# Reading an antibody interface with an ArsR-type domain, mutation by mutation

The target is an HTH arsR-type domain-containing protein from Cellulosimicrobium, possibly just one domain of it.

Target sequence: MLHALADPSRLAIVHLLTGAERRVVDLTRELGLAQSTVSAHLTTLRDVGVVAVRREGRSSWYRLVRPEVAHLLADAEHVALAP

Starting antibody Fv: VH: QVQLQQSDAELVKPGASVKISCKASGYTFTDDNIHWAKQKPEQGLEWIGYIDPEDGDTKYNEKFKGKATLTADKSSSTAYMQLNSLTSEDSAVYFCKRGQIGHWGQGTTLTVSS VL: DIQMTQSPASLSVSVGETVTITCRASENIEGFLAWYQQKQGKSPQLLVYAADNLADGVPSRFSGSGSGTQYSLKINSLQSEDFGSYYCQHSLEDTSTFGGGTRLEIK

Predicted structure:
Amino acid sequence: MLHALADPSRLAIVHLLTGAERRVVDLTRELGLAQSTVSAHLTTLRDVGVVAVRREGRSSWYRLVRPEVAHLLADAEHVALAP
Amino acid sequence: QVQLQQSDAELVKPGASVKISCKASGYTFTDDNIHWAKQKPEQGLEWIGYIDPEDGDTKYNEKFKGKATLTADKSSSTAYMQLNSLTSEDSAVYFCKRGQIGHWGQGTTLTVSS
Amino acid sequence: DIQMTQSPASLSVSVGETVTITCRASENIEGFLAWYQQKQGKSPQLLVYAADNLADGVPSRFSGSGSGTQYSLKINSLQSEDFGSYYCQHSLEDTSTFGGGTRLEIK
Repeated sequence: MLHALADPSRLAIVHLLTGAERRVVDLTRELGLAQSTVSAHLTTLRDVGVVAVRREGRSSWYRLVRPEVAHLLADAEHVALAP
Repeated sequence: QVQLQQSDAELVKPGASVKISCKASGYTFTDDNIHWAKQKPEQGLEWIGYIDPEDGDTKYNEKFKGKATLTADKSSSTAYMQLNSLTSEDSAVYFCKRGQIGHWGQGTTLTVSS
Repeated sequence: DIQMTQSPASLSVSVGETVTITCRASENIEGFLAWYQQKQGKSPQLLVYAADNLADGVPSRFSGSGSGTQYSLKINSLQSEDFGSYYCQHSLEDTSTFGGGTRLEIK
């Protein structure tokens, strides 16, 4: 799990999934990354149980499975930005 | 913002057909599927199916195959559901909705009566 | 085919009480569960998605929880405007299945 979160793009994905389900196309637009790159990151996160996926027609929607990951990232951001 | 405006209530006779419209605004119509649901008075919700407005692809609940036909018009941002061979069992409120868990239309009441 | 079993079917409670409504899926739905509120004569409105995420504008007295096959909606300190029907819905796959609903009556 920590290794999977040691990538800036995967951390940004987890941040974007905090409090929201997102499609792959939404994540690619927000991150400015290729869809294949975002999909590979999502596969990595899914393999370690950080995200789950649902299908709706052609769309795949992702969500966080582990809300404690969202809390961990919020705490880390707060510490990093503190004076 | 996001709005799904459905056509007015219908009163029809058994054996007729009806076409209910769902006009979308406040988002890009082809970005999400349009789902349809049925709610009989004092009863729960049943999923009917969806249409992908981009290419017209559909998926139906088996209970509604042959009963419902879903179409969409990209140029008017409007989805349609046609219900055929109406009986009193088709009397219900019908909703369209943006995506599987998205915004709902206001509902269209269908009354099948002689 | 994922079946959703919702309980209770109806409930009469007073303003200020706390209510829990449950929904059981016949298969693991991986937290892909939504809760809706429907007031009489109105369309359903999303309360909770992905089991425990409040939709925008939903008061914090509502909360969702659960995983696997077992899910709950909790309403703390009920208000008079909370009267109506509540439905769960799985969103794991294309097909949607709704729970049978819970009618919440406030005295």

The site centres on two strands, A52–E56 and W61–R63, and the G57–R58 loop between them. Around these lie loop residues E21, R23 and V65 and helix residues R46 and P67.

All structures and binding effects here are model predictions, and experiments might disagree. Numbering is sequential along each chain. Binder residues carry a VH or VL label, and unlabelled residues belong to the target. The starting Fv, which has no reliable pose, is the first running best.

## Step 1: VL Y49V/D94Y

VL Y49V shrinks a framework aromatic, while VL D94Y puts a ring in place of a CDR-L3 acid. Neither original residue has contacts that can be assigned.

Computed binding stays level. The pose remains uncertain, so little is learned about either position, and the start is kept.

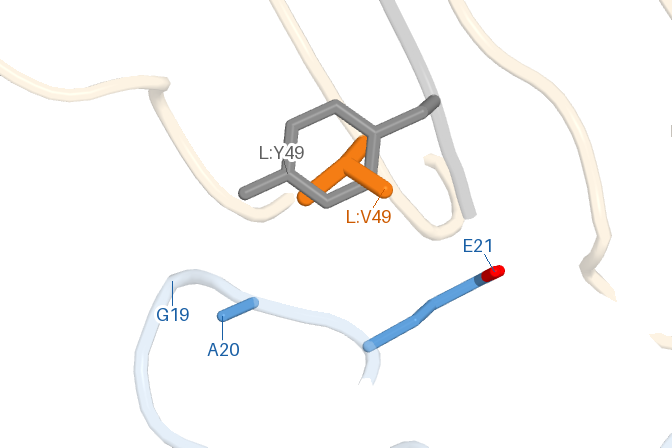
VL Y49V near target G19, A20 and E21, with the old side chain gray, the new one orange and target residues blue. In every panel, a dashed line is a polar contact in that particular model; the text follows the consensus of the predictions, so the two can differ.

## Step 2: VL F32W/S91L

VL F32W enlarges a CDR-L1 aromatic, and VL S91L makes a small polar CDR-L3 residue hydrophobic. Their original contacts are unknown.

The pair is predicted to boost binding and becomes the running best. A defined pose appears: VL W32 lies against E21, A52, V53, R54, W61, Y62 and R63 and hydrogen-bonds to the V53 backbone, while VL L91 rests on R54. Tryptophan offers a broad face and a ring NH that phenylalanine lacks, which plausibly suits these strands, though the mutations share the credit.

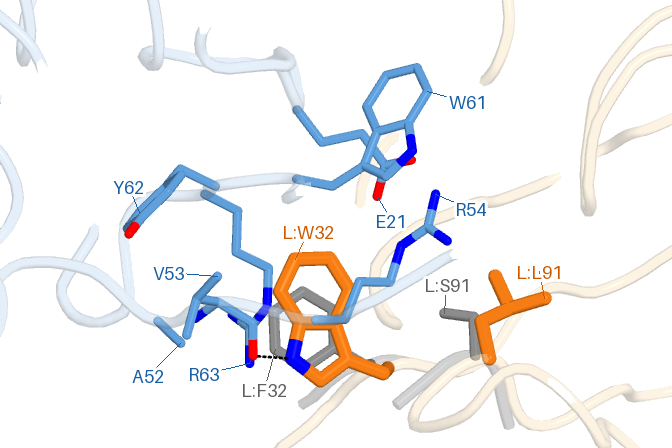
VL F32W/S91L with target E21, A52–R54 and W61–R63.

## Step 3: VL W32M/E93W

Methionine replaces VL W32, the ring spanning both strands, and tryptophan replaces VL E93, which only grazes R55.

This variant is a far poorer predicted binder and is discarded. It has no dependable pose. Losing the ring and its hydrogen bond is the likely cause, although the added bulk may contribute.

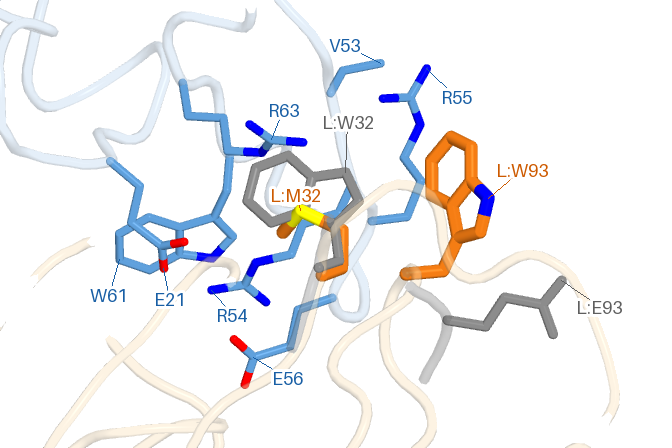
VL W32M/E93W laid onto the earlier pose, with target E21, V53–E56, W61 and R63.

## Step 4: VL W32F/L91D

VL W32 gives up its spread of strand contacts to a smaller ring, and VL L91, lying on R54, becomes an acid.

Computed binding goes down sharply, and both mutations are dropped. The model can no longer place the Fv. An acid near arginine looks attractive on paper, but here it apparently cannot make up for the lost packing.

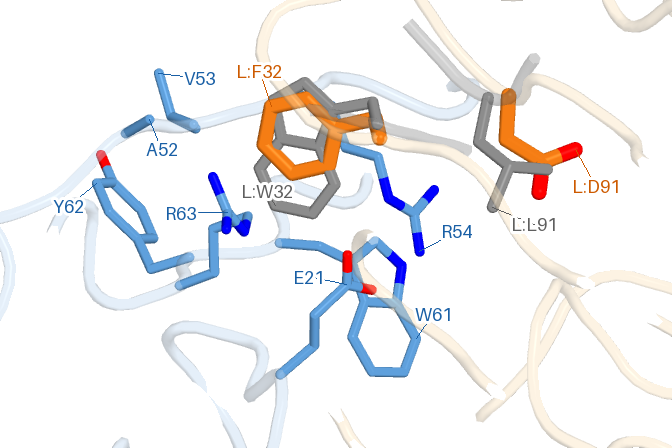
VL W32F/L91D with target E21, A52–R54 and W61–R63.

## Step 5: VH I101T

VH I101 in CDR-H3, in light contact with E21 and R54, becomes the more polar threonine.

Predicted affinity is essentially unchanged, so isoleucine stays. VH T101 just reaches E21, suggesting a peripheral position.

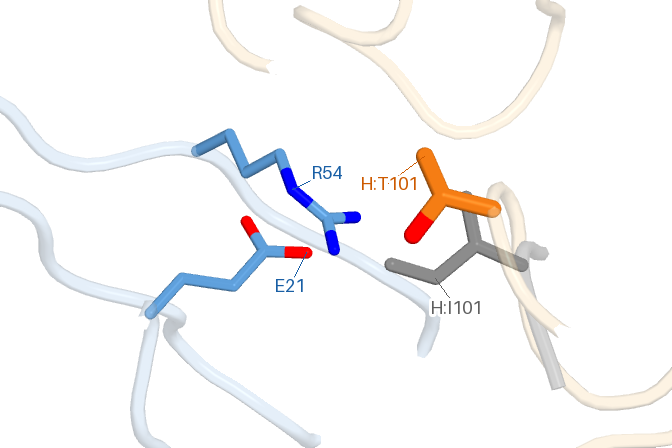
VH I101T beside target E21 and R54.

## Step 6: VL Y49L

VL Y49 hydrogen-bonds to the G19 backbone and leans on E21. Leucine removes both its ring and its hydroxyl.

The variant is expected to bind about as well and is not adopted. VL L49 only brushes E21, while VL D94 gains a backbone hydrogen bond with R55. The tyrosine's contacts seem dispensable, or are offset by this gain.

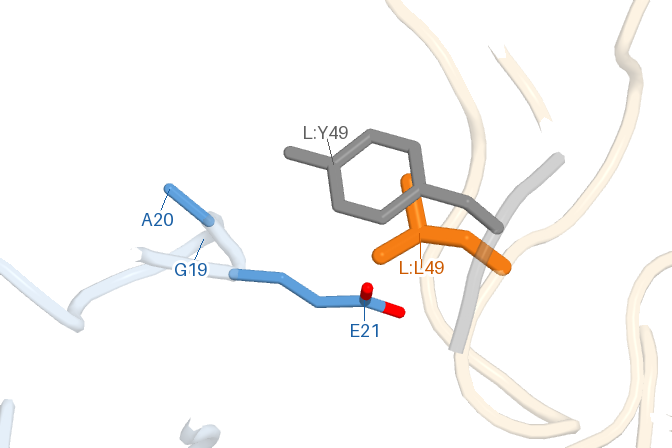
VL Y49L near target G19, A20 and E21.

## Step 7: VH N33E/VL Y49K

VH N33 in CDR-H1, at the edge of E56 and G57, becomes acidic. VL Y49, touching G19 and E21, becomes basic.

Computed binding holds steady, and the running best stands. VH E33 packs against E56 and G57 and bonds to the G57 backbone, but brings like charges together. VL K49 finds no lasting partner. VL L92 gains a backbone bond with R55, while VH D31 and VH D32 lose R23 and VH H35 loses its bond to E56. Gains and losses may cancel.

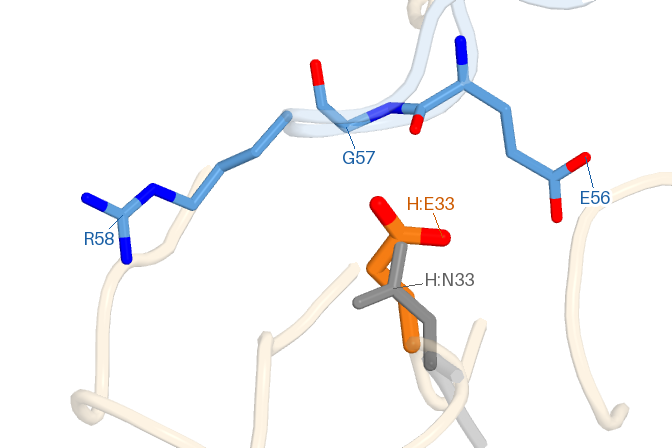
VH N33E beside target E56, G57 and R58.

## Step 8: VH D52T/VL L92T

Threonine replaces both VH D52, which forms a salt bridge from CDR-H2 to R58, and VL L92, which skims R54 and R55.

The pair is expected to reduce affinity greatly and is set aside. No credible pose remains. Removing the charge facing R58 is a reasonable suspect, but the two effects cannot be separated.

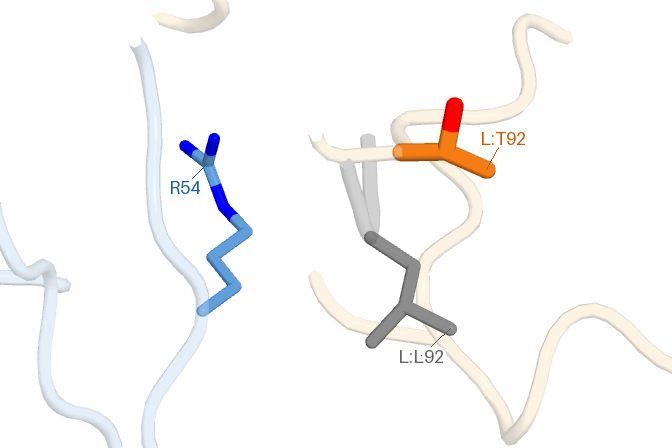
VL L92T next to target R54.

## Step 9: VL L91Q

VL L91, resting on R54, becomes glutamine, a polar residue of similar size.

This is a poorer predicted binder, so leucine is retained. The pose becomes uncertain. As a lone mutation, it shows that the leucine matters in its own right, perhaps by covering the nonpolar stem of R54.

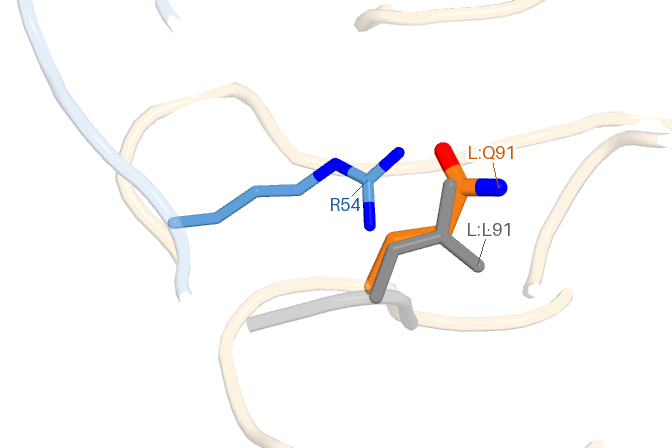
VL L91Q next to target R54.

## Step 10: VH Y50L

VH Y50 in CDR-H2 presses its ring against G57. Leucine is smaller and has no hydroxyl.

The mutation is expected to enhance affinity and joins the running best. VH L50 makes no persistent contact itself, but VL L92 gains a backbone hydrogen bond with R55, and VH D32 loses its salt bridge to R23. Less bulk may let the target's loop settle, although the contacts do not establish this.

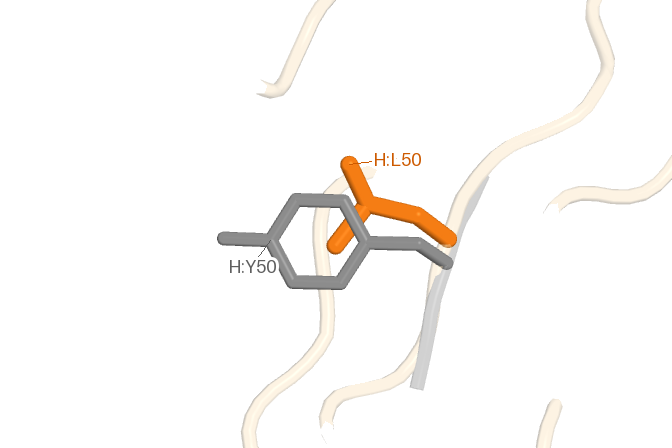
VH Y50L, with the old binder laid onto the new pose and no target residue near enough to draw.

## Step 11: VH Q100R/VL D94R

VH Q100 hydrogen-bonds to R54, packs against E56 and bonds to it through the backbone. VL D94 hydrogen-bonds to the G57 backbone. Both become arginine.

Computed binding falls steeply, and neither is kept. The Fv loses its defined pose. Two long cations probably fit badly among R54, R55 and R58, and they displace existing hydrogen bonds.

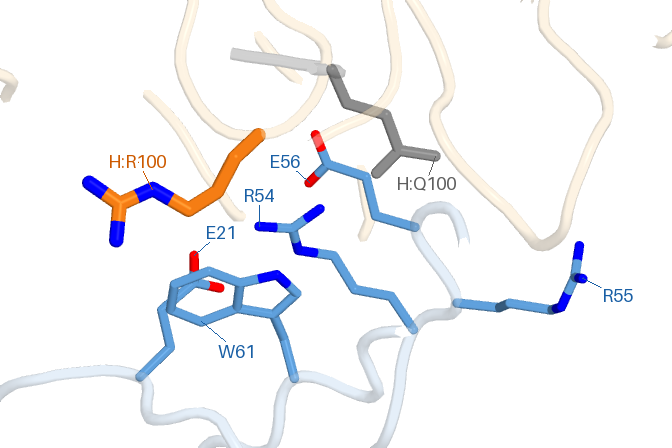
VH Q100R laid onto the earlier pose, with target E21, R54–E56 and W61.

## Step 12: VL D94Y

Tyrosine alone now replaces VL D94, the partner of the G57 backbone.

The result is expected to be a much weaker binder, and aspartate stays. No pose is well supported. A short acid seems to suit this loop better than a bulky ring. Step 1 could hardly reveal this, having no settled interface to disrupt.

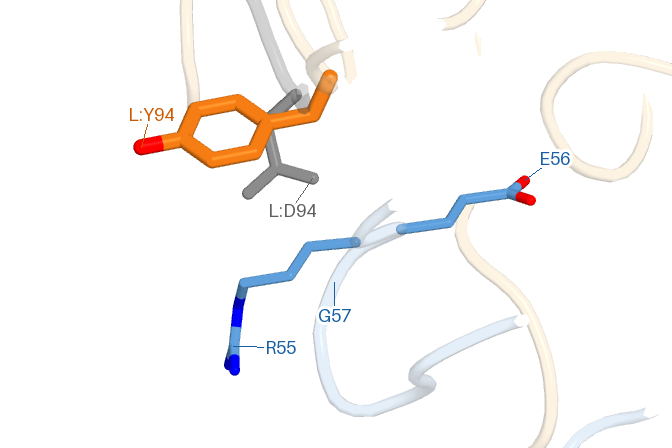
VL D94Y beside target R55, E56 and G57.

## Step 13: VH D31K/VL Y49H

VH D31K reverses a CDR-H1 charge, and VL Y49H installs a smaller ring. In the running best, neither old residue holds a stable target contact.

Computed binding goes up, and both are carried forward. VH K31 lightly touches R23, and VL H49 lightly touches E21. Such faint contacts do not explain the gain.

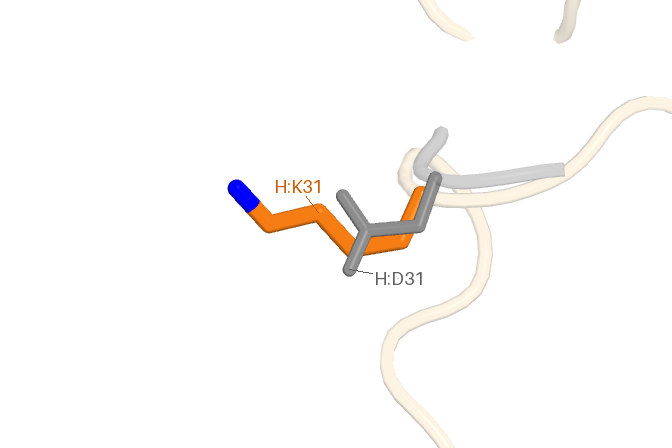
VH D31K, with the old binder laid onto the new pose and no target residue within drawing range.

## Step 14: VH L50Y/VL L91Q

VH L50, now packed against G57, returns to tyrosine. VL L91, now just brushing R54 and R55, becomes glutamine.

The combination is predicted to diminish binding and is left behind. VH Y50 contacts G57 and bonds to its backbone, VL Q91 grazes R54, and VH K31 comes close to the like-charged R23. The result agrees with steps 9 and 10: an extra hydrogen bond need not mean a better design.

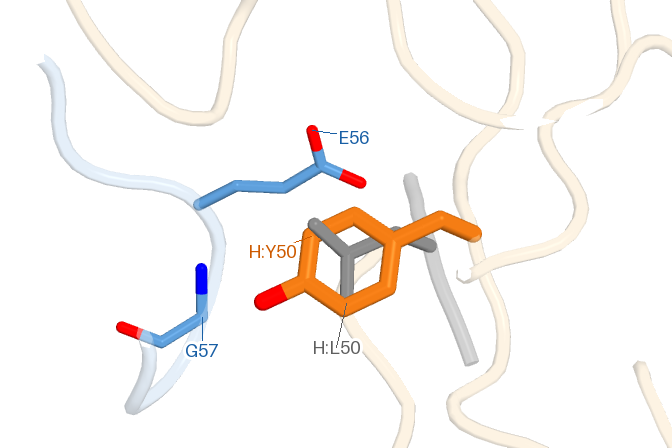
VH L50Y beside target E56 and G57.

## Step 15: VH D52N/VL L91W

VH D52, salt-bridged to R58, becomes its neutral amide. VL L91, bordering R54 and R55, becomes tryptophan.

This is a far poorer predicted binder, so the running best is unchanged. VH N52 loses hold of the target, and VL W91 hardly reaches R54. VL H49 gains a hydrogen bond to E21, but the backbone bond between VL L92 and R55 disappears. Lost charge and excess bulk could both be responsible.

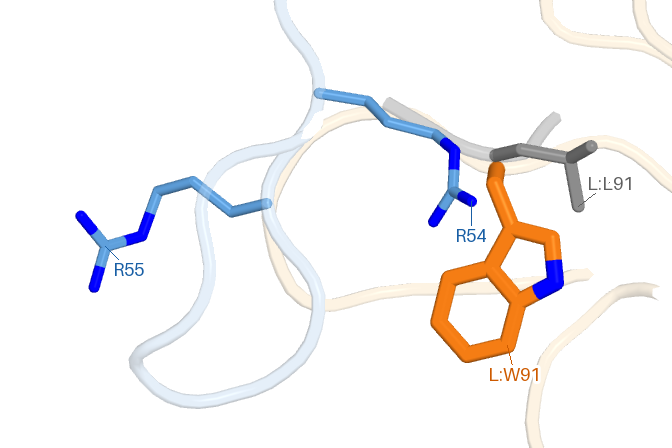
VL L91W near target R54 and R55.

## Step 16: VL E93W/D94E

VL E93, loosely touching R55, becomes tryptophan. VL D94, which packs against E56 and bonds to the G57 backbone, grows by one carbon.

The pair is expected to reduce affinity and is not taken up. VL W93 still only skims R55, and VL E94 grazes R55 and G57 without the hydrogen bond. Reach may matter as well as charge, though the tryptophan could share the blame.

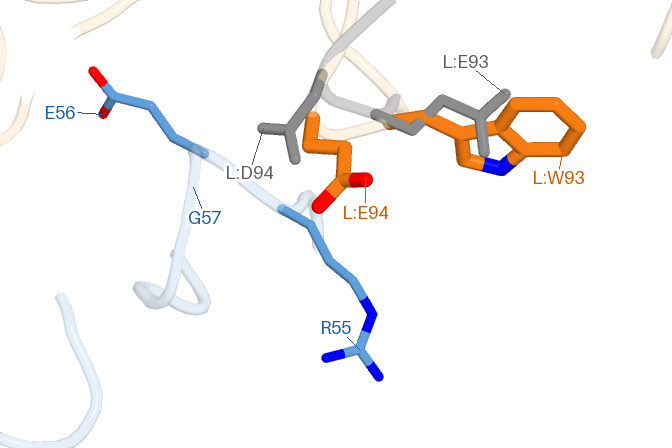
VL E93W/D94E with target R55, E56 and G57.

## Step 17: VL D52Q/T95P

VL D52Q neutralizes a CDR-L2 acid, and VL T95P puts proline in CDR-L3. Neither old residue consistently meets the target.

The variant is a better predicted binder and becomes the running best. VL Q52 just reaches V65 and P67, VL P95 stays clear of the target, and VH Q100 trades its R54 hydrogen bond for packing. Proline may stiffen the loop, and glutamine may suit nonpolar neighbours better than an acid, but neither idea is tested alone.

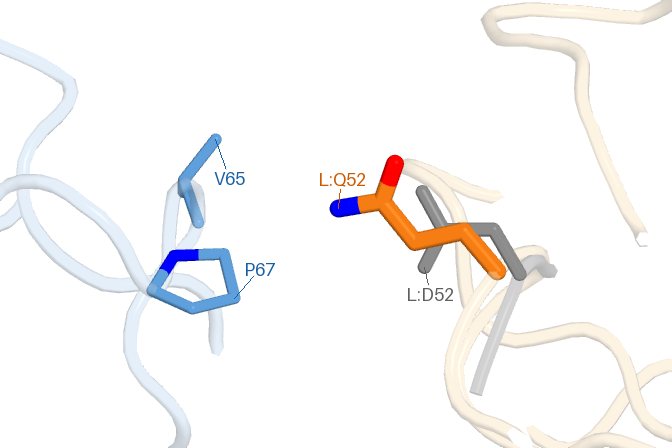
VL D52Q near target V65 and P67.

## Step 18: VH D55N/G99I

VH D55 in CDR-H2, salt-bridged to R58, loses its charge. VH G99 in CDR-H3, scarcely touching E56, gains a branched side chain.

Predicted binding is about the same, and the pair is not retained. VH I99 packs against E56, but VH N55 lets go of R58, as does VH D52. VH Q100 shifts from R54 and E56 to E21 and W61, and VH D32 nears the like-charged E56. New contacts may balance the lost bridges.

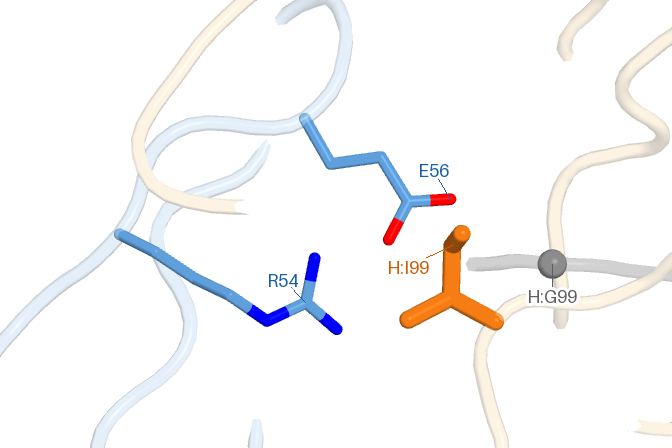
VH G99I beside target R54 and E56.

## The resulting design

The overall best comes from step 17 and carries VH D31K/Y50L and VL F32W/Y49H/D52Q/S91L/T95P. It is expected to be a much stronger binder than the start, with a confidently modelled interface.

Final Fv: VH: QVQLQQSDAELVKPGASVKISCKASGYTFTKDNIHWAKQKPEQGLEWIGLIDPEDGDTKYNEKFKGKATLTADKSSSTAYMQLNSLTSEDSAVYFCKRGQIGHWGQGTTLTVSS VL: DIQMTQSPASLSVSVGETVTITCRASENIEGWLAWYQQKQGKSPQLLVHAAQNLADGVPSRFSGSGSGTQYSLKINSLQSEDFGSYYCQHLLEDPSTFGGGTRLEIK

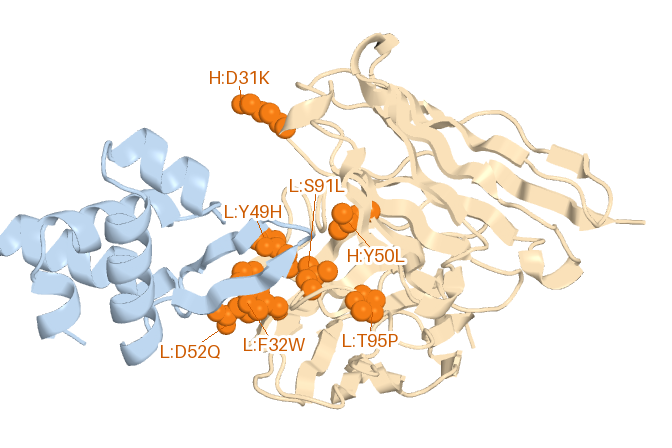
The whole final complex, with the target pale blue, the binder pale orange and side chains that differ from the start as orange spheres.

## What this target wants

On the strands, the predictions favor tryptophan at VL 32, covering E21, A52–R54 and R63 and bonding to the V53 backbone, with leucine nearby at VL 91. VL L92 pairs with the R55 backbone, and VL E30 forms a salt bridge with R46.

Around the loop, they favor a short acid at VL 94 for the G57 backbone and leucine over tyrosine at VH 50. VH N33 and VH H35 hydrogen-bond to E56, and VH Q100 packs against R54 and E56. Aspartates at VH 52, 55 and 57 meet R58, although one variant lost the first two bridges at no net predicted cost.

The predictions argue against polar residues at VL 91 and tyrosine at VL 94. On the weaker evidence of paired mutations, they also discourage shrinking VL W32, neutralizing VH D52 and placing arginines at VH 100 and VL 94. VL 49 and VH 101 appear more forgiving.